# Designing a minibinder for an alphaproteobacterial endonuclease

The target is an endonuclease from Alphaproteobacteria, or possibly one domain of it.

Target sequence: MAREYFVYILASQRNGTLYVGVTSDLSRRVWEHREGSSSGFTRKYGVTRLVCYESFQDIGDAIRREKVLKRWRRVWKLELIEAENPQWLDLYETLNC

Starting binder sequence: QSEAERLDPSFQRLLRRARRRLERGELSPAEARRLHRRIKRNLVRFIDRLPENPSEAAAEDIHSIFRLLRALNAAQ

Predicted structure:
Amino acid sequence: MAREYFVYILASQRNGTLYVGVTSDLSRRVWEHREGSSSGFTRKYGVTRLVCYESFQDIGDAIRREKVLKRWRRVWKLELIEAENPQWLDLYETLNC
Amino acid sequence: QSEAERLDPSFQRLLRRARRRLERGELSPAEARRLHRRIKRNLVRFIDRLPENPSEAAAEDIHSIFRLLRALNAAQ
Repeated sequence: MAREYFVYILASQRNGTLYVGVTSDLSRRVWEHREGSSSGFTRKYGVTRLVCYESFQDIGDAIRREKVLKRWRRVWKLELIEAENPQWLDLYETLNC
Repeated sequence: QSEAERLDPSFQRLLRRARRRLERGELSPAEARRLHRRIKRNLVRFIDRLPENPSEAAAEDIHSIFRLLRALNAAQ
């Protein structure tokens, strides 16, 4: 059975602070961020809204993607979010439909 | 400008066709959605290969393509 890996972007708000991460369990990882039981950065700055994510079947590809996306210019990350989620909806609720 | 900072010809052709069809009002919602996914995939791949400080020309290409993606999203 194919395993999935996710590279994701959290935001504090529209046009706010961004956090890029990688995980094999997107729903759990985002829940941890929302509950404040994750990294100090997302807790300190309230970076909990899931605004964008991408799936991968290969963990190496996901890790490479996360590293590259972290070094993208902020404006490009904002544009990537705007391209598919222009209202900056929190996608967390759609993960468990 | 390095080769990595140039859009490949097939992607340029895709962009020109998409812009032309959008300007003419020739895209159904399904066609716009399909073009959006394809163009986004190519754009992400292009950005991922860029050096840390890309040329002004490459940055302008990126901006222009994101504008196109927003227009295609609105046409869905």

Every structure and binding effect described here comes from prediction rather than measurement.

## 1. Val44Met and Arg70Asn

The starting binder is the current lead. Its Val44 rests against target Trp72, and its Arg70 forms a salt bridge with target Glu79. Mutating both is predicted to be very harmful, and the model finds no reliable binding mode. The longer methionine may crowd the interface, or the lost charge may matter; the effects cannot be separated.

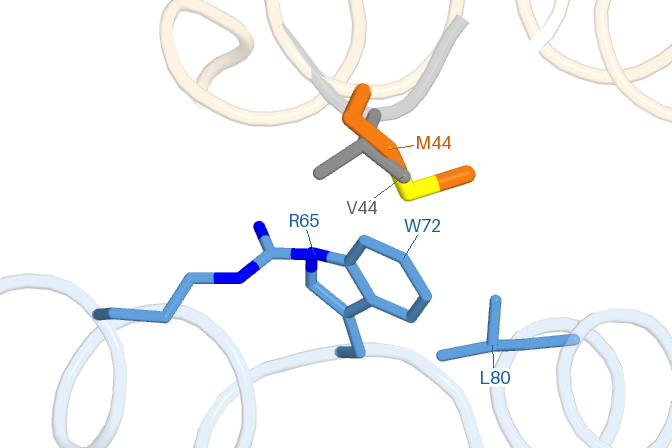
Val44Met, with the old side chain in gray, the new one in orange, and target Arg65, Trp72 and Leu80 in blue. Only one of the repeated predictions is pictured each time, with dashes for its possible hydrogen bonds; the text follows the consensus of the predictions, so the two can differ.

## 2. Phe66Tyr

Binder Phe66, on helix 3, lies against target Glu79 and Leu80. With tyrosine here, the design is far less likely to bind, by the model, and has no convincing placement. The added hydroxyl may lack room or a hydrogen-bond partner.

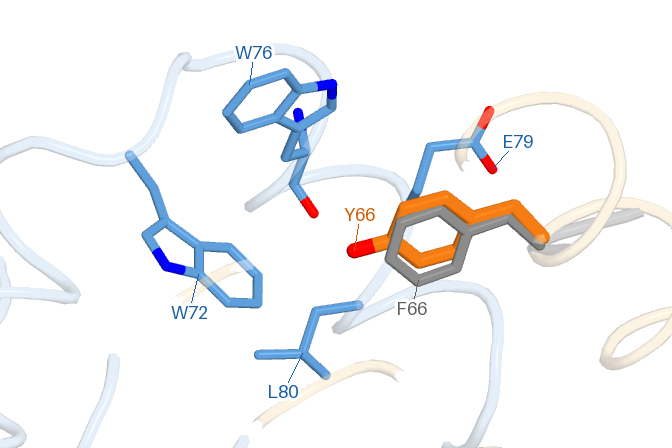
Phe66Tyr, laid onto the earlier design's pose, with target Trp72, Trp76, Glu79 and Leu80.

## 3. Ile47Pro and Leu50Phe

Binder Ile47, on helix 2, touches target Trp72 and Trp76, while Leu50, in the following loop, makes a backbone hydrogen bond to target Arg71. The pair is expected to reduce affinity sharply, and no dependable complex emerges. Proline tends to disrupt helices and is the natural suspect, though the bulkier phenylalanine could contribute.

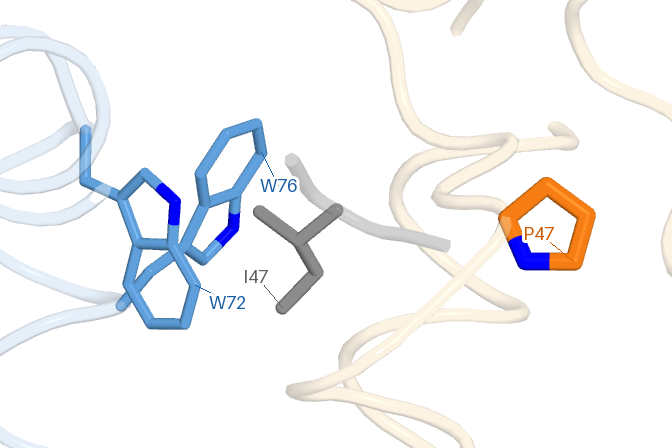
Ile47Pro, laid onto the earlier design's pose, with target Trp72 and Trp76.

## 4. Val44Glu and Glu52Tyr

Binder Val44 contacts target Trp72, and the loop residue Glu52 only grazes target Arg71 and Arg73. This design is predicted to bind more weakly. Glu44 keeps the Trp72 contact and pairs with target Arg65, but sits near the like charge of target Glu54; Tyr52 merely brushes target Arg73. Binder Lys40 also trades target Glu84 for Glu54, nearing the positive Arg65. Repulsion may outweigh the new salt bridges.

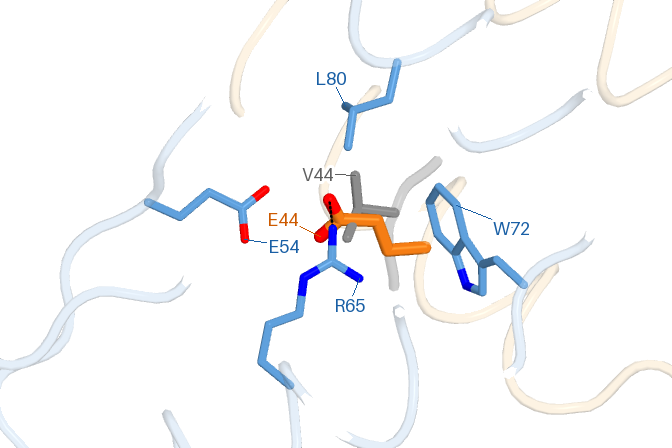
Val44Glu with target Glu54, Arg65, Trp72 and Leu80.

## 5. Phe66Ala

This mutation removes the binder ring that meets target Glu79 and Leu80. It is expected to hurt badly, leaving the binder without a trustworthy position. A methyl group probably cannot fill the space the ring occupies.

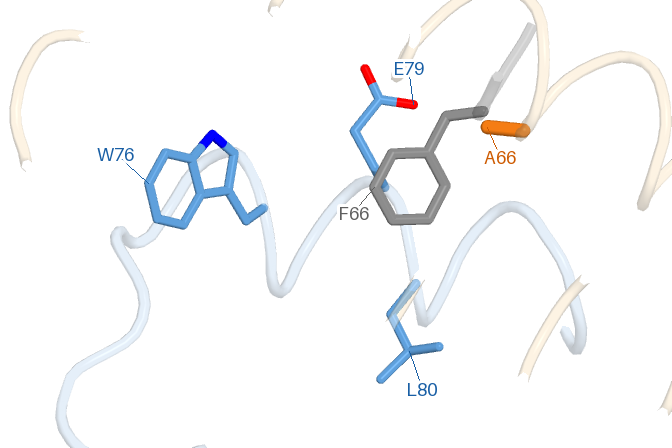
Phe66Ala with target Trp76, Glu79 and Leu80.

## 6. Ile47Leu

Leucine, an isomer of isoleucine, replaces the binder side chain touching target Trp72 and Trp76. The model predicts weaker binding. Leu47 still meets both rings, while binder Leu50 gains target Trp76 and binder Pro54 loses target Arg73. These shifts offer no clear explanation, though isoleucine's branching may fit the tryptophans better.

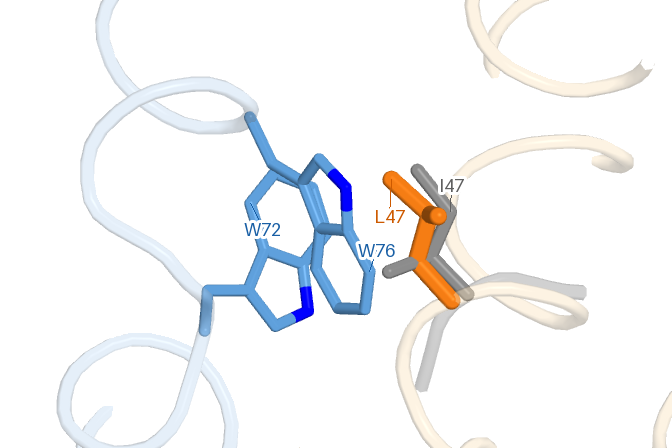
Ile47Leu with target Trp72 and Trp76.

## 7. Val44Ile and Ala57Ser

Binder Val44 sits against target Trp72, whereas Ala57, on helix 3, has no lasting target contact. Together the mutations are expected to enhance affinity, and this design becomes the current lead. Ile44 reaches target Arg65 as well as Trp72, and Ser57 stays clear of the target. Binder Asn73 now touches target Glu84, while binder Lys40 keeps only its salt bridge there. Isoleucine's extra reach may help, but neither mutation is tested alone.

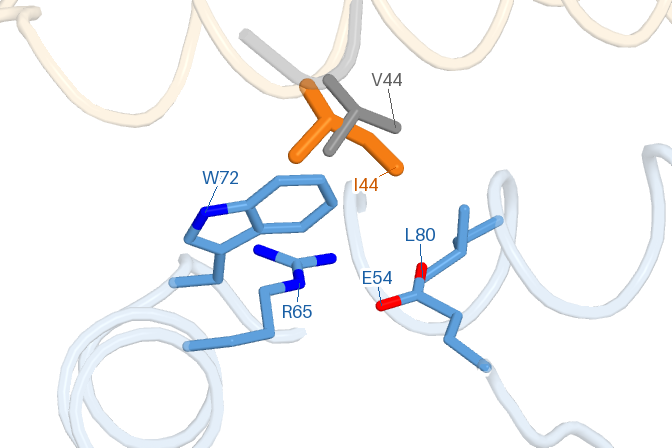
Val44Ile with target Glu54, Arg65, Trp72 and Leu80.

## 8. Asn73Gln

Binder Asn73, late in helix 3, lies against target Ala83 and Glu84. Lengthening it by a methylene is predicted to be harmful. Gln73 keeps Glu84 but loses Ala83, while binder Lys40 settles against Glu84 again. The shorter amide probably fits better at this end of the target helix.

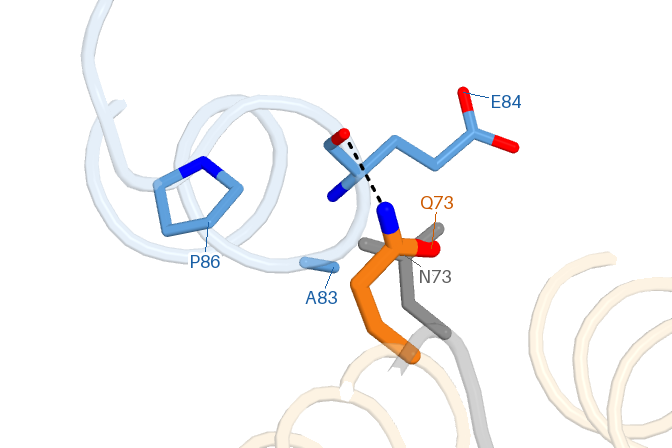
Asn73Gln with target Ala83, Glu84 and Pro86.

## 9. His36Phe

Binder His36, on helix 2, hydrogen-bonds to the backbone of target Ala83 and touches target Glu84. With phenylalanine, the design is predicted to bind more tightly and becomes the current lead. The new ring lies against both residues, although the hydrogen bond is gone and binder Asn73 loses Glu84. Covering the alanine and the glutamate's nonpolar stem may be worth more than a hydrogen bond that competes with water.

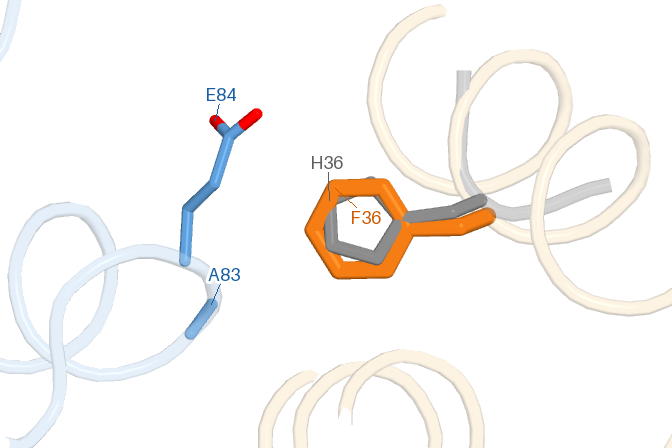
His36Phe with target Ala83 and Glu84.

## 10. Leu69Ile

Binder Leu69, on helix 3, touches target Ala83. Moving its branch point toward the backbone is expected to reduce affinity. Ile69 keeps the same partner, so contacts do not explain the result. Isoleucine may simply sit less comfortably in this helix.

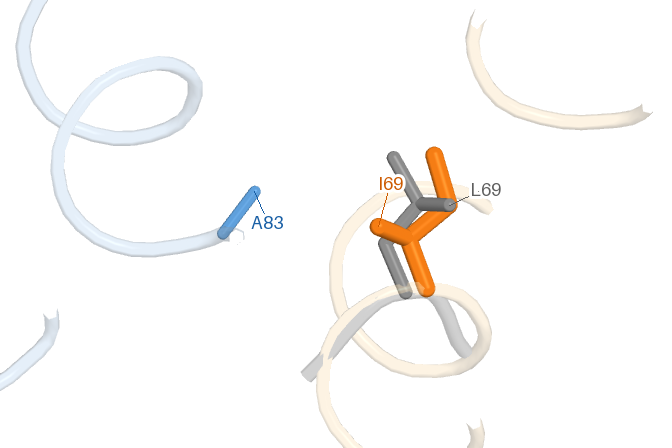
Leu69Ile with target Ala83.

## 11. Glu52Asp and Leu69Phe

Binder Glu52 brushes target Arg73, and binder Leu69 meets target Ala83. The double mutant is much less likely to bind, by the model. Asp52 skims target Arg71 and Phe69 still touches Ala83. Binder Pro54 gains target Arg73, but binder Asn53 loses its hydrogen bond to that residue, and binder Arg70 loses a salt bridge with target Glu82. The larger ring may displace helix 3, though the shortened loop side chain could share the blame.

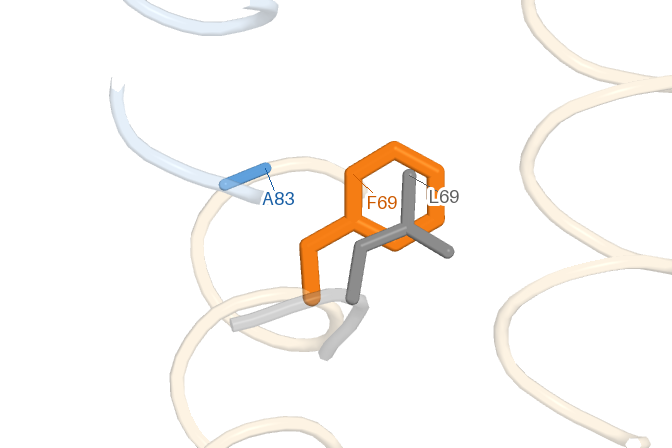
Leu69Phe with target Ala83.

## 12. Lys40Ile and Arg70Phe

Binder Lys40 forms a salt bridge with target Glu84; binder Arg70 forms one with target Glu82 and also touches Ala83. Making both hydrophobic is predicted to be very harmful. Ile40 meets target Leu80 and Glu84, and Phe70 meets Glu82 and Ala83, but the salt bridges vanish. So do the hydrogen bonds from binder Asn53 to target Arg73 and from binder His63 to target Glu79. Nonpolar contact seems a poor substitute for charge along this acidic helix.

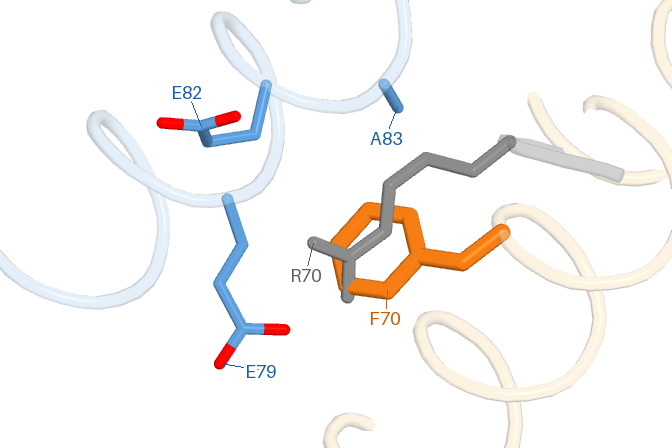
Arg70Phe with target Glu79, Glu82 and Ala83.

## 13. Ile44Ser and Ala59His

Binder Ile44 lies against target Arg65 and Trp72, while Ala59, on helix 3, makes no consistent target contact. The pair is predicted to be helpful, and the design becomes the current lead.

Ser44 hydrogen-bonds to target Arg65, and His59 reaches target Trp76. Binder Leu50 also gains Trp76, binder Phe66 gains target Trp72, and binder Lys40 adds a salt bridge with target Glu54. Binder Asp48 loses its salt bridge with target Arg65, and binder Leu69 leaves target Ala83. Fuller coverage of the tryptophans may explain the gain, which cannot be assigned to either mutation.

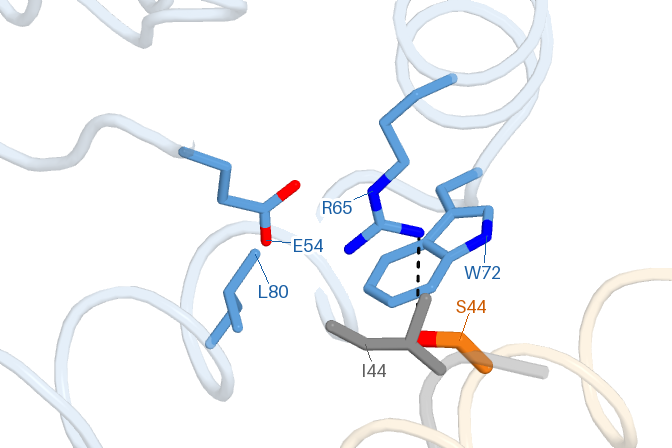
Ile44Ser with target Glu54, Arg65, Trp72 and Leu80.

## 14. Lys40Asn

Binder Lys40 now bridges target Glu54 and Glu84 and touches Leu80, though it lies near the positive target Arg65. Asparagine here is expected to reduce affinity greatly. Asn40 holds no stable contact, and binder Phe66 loses target Trp76. Lysine's length and charge apparently outweigh any repulsion from the arginine.

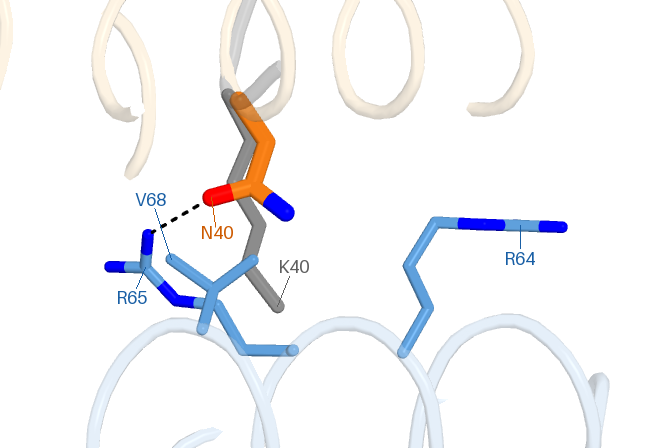
Lys40Asn, with the old binder laid onto the new pose, alongside target Arg64, Arg65 and Val68.

## 15. His59Tyr

Binder His59 rests against target Trp76. Tyrosine is predicted to be harmless but no real improvement, so the current lead keeps histidine. Tyr59 retains Trp76 and hydrogen-bonds to target Arg73, while binder Pro54 loses Trp76. Either ring seems to serve, with gain and loss perhaps cancelling.

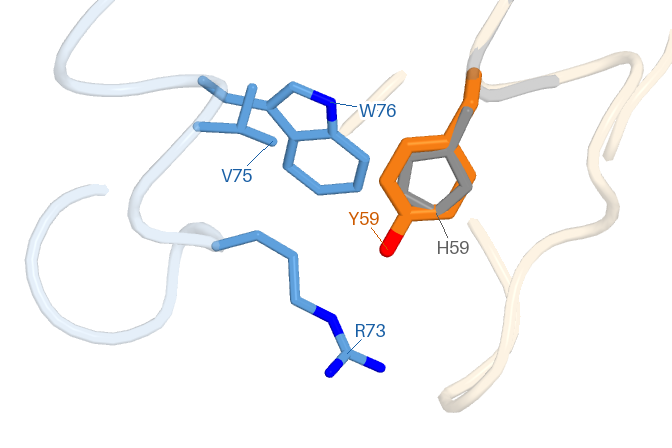
His59Tyr with target Arg73, Val75 and Trp76.

## 16. Ser44Val and Ile62Val

Binder Ser44 hydrogen-bonds to target Arg65, and binder Ile62, on helix 3, touches target Trp76. Valine at both positions is expected to hurt. Val44 meets Arg65 and target Trp72 without the hydrogen bond, and Val62 still reaches Trp76. Binder His59 gains target Arg73, but binder Phe66 loses Trp76. The lost hydrogen bond, looser packing around Trp76, or both could be responsible.

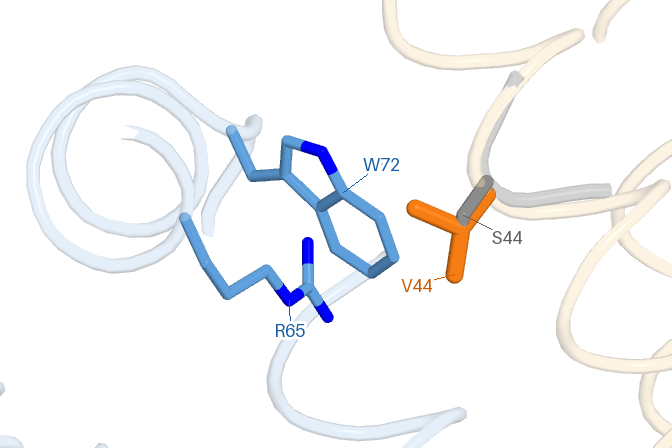
Ser44Val with target Arg65 and Trp72.

## 17. Phe66Leu

Binder Phe66 now touches target Trp72, Trp76, Glu79 and Leu80. With leucine, the design is predicted to bind far more weakly, and no credible arrangement is found. Taken with tyrosine and alanine, this suggests that the site needs a flat, nonpolar ring and that hydrophobicity alone is insufficient.

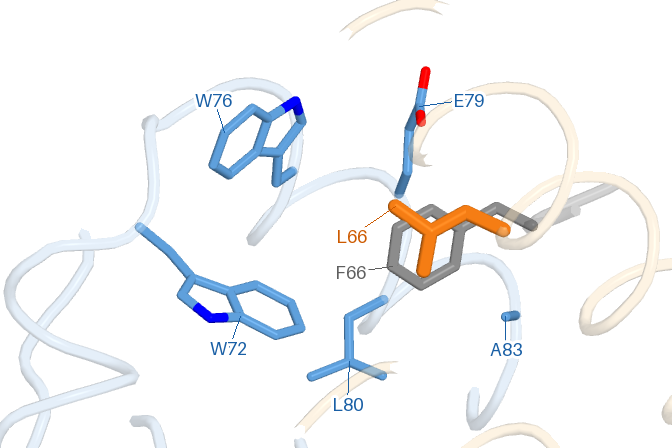
Phe66Leu with target Trp72, Trp76, Glu79, Leu80 and Ala83.

## The resulting binder

Design 13 is the best overall, carrying His36Phe, Val44Ser, Ala57Ser and Ala59His. By the model, it is far more likely to bind than the starting design, and its interface is predicted with confidence.

Final binder sequence: QSEAERLDPSFQRLLRRARRRLERGELSPAEARRLFRRIKRNLSRFIDRLPENPSESAHEDIHSIFRLLRALNAAQ

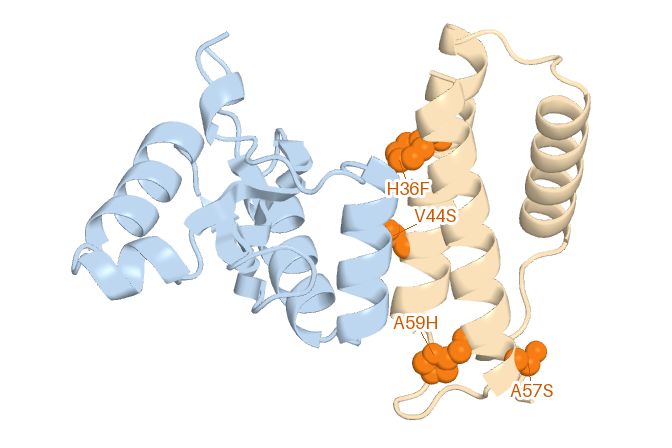
The whole final complex, with the target in pale blue, the binder in pale orange and the side chains that differ from the start as orange spheres.

## What the target wants

The predictions favor a largely nonpolar cluster around target Trp72, Trp76 and Leu80, centered on binder Phe66 and Ile47 and supported by Leu50, Pro54 and Ile62. Histidine and tyrosine serve about equally at binder position 59. Near target Ala83, the model prefers binder Phe36, Leu69 and Asn73.

Around this cluster, the predictions favor a long, positive side chain at binder position 40, where lysine pairs with target Glu54 and Glu84. Binder His63 hydrogen-bonds to target Glu79, and binder Arg70 lies beside target Glu82. Position 44 accommodates isoleucine or serine next to target Arg65, though both appear only alongside other mutations, and Arg70 is likewise never tested alone.

The predictions argue against replacing Phe66 or Lys40 and, less certainly, against proline in helix 2 or an acid near target Glu54. Even conservative swaps at binder positions 47, 69 and 73 are predicted to weaken binding, so shape appears to matter here as well as chemical class.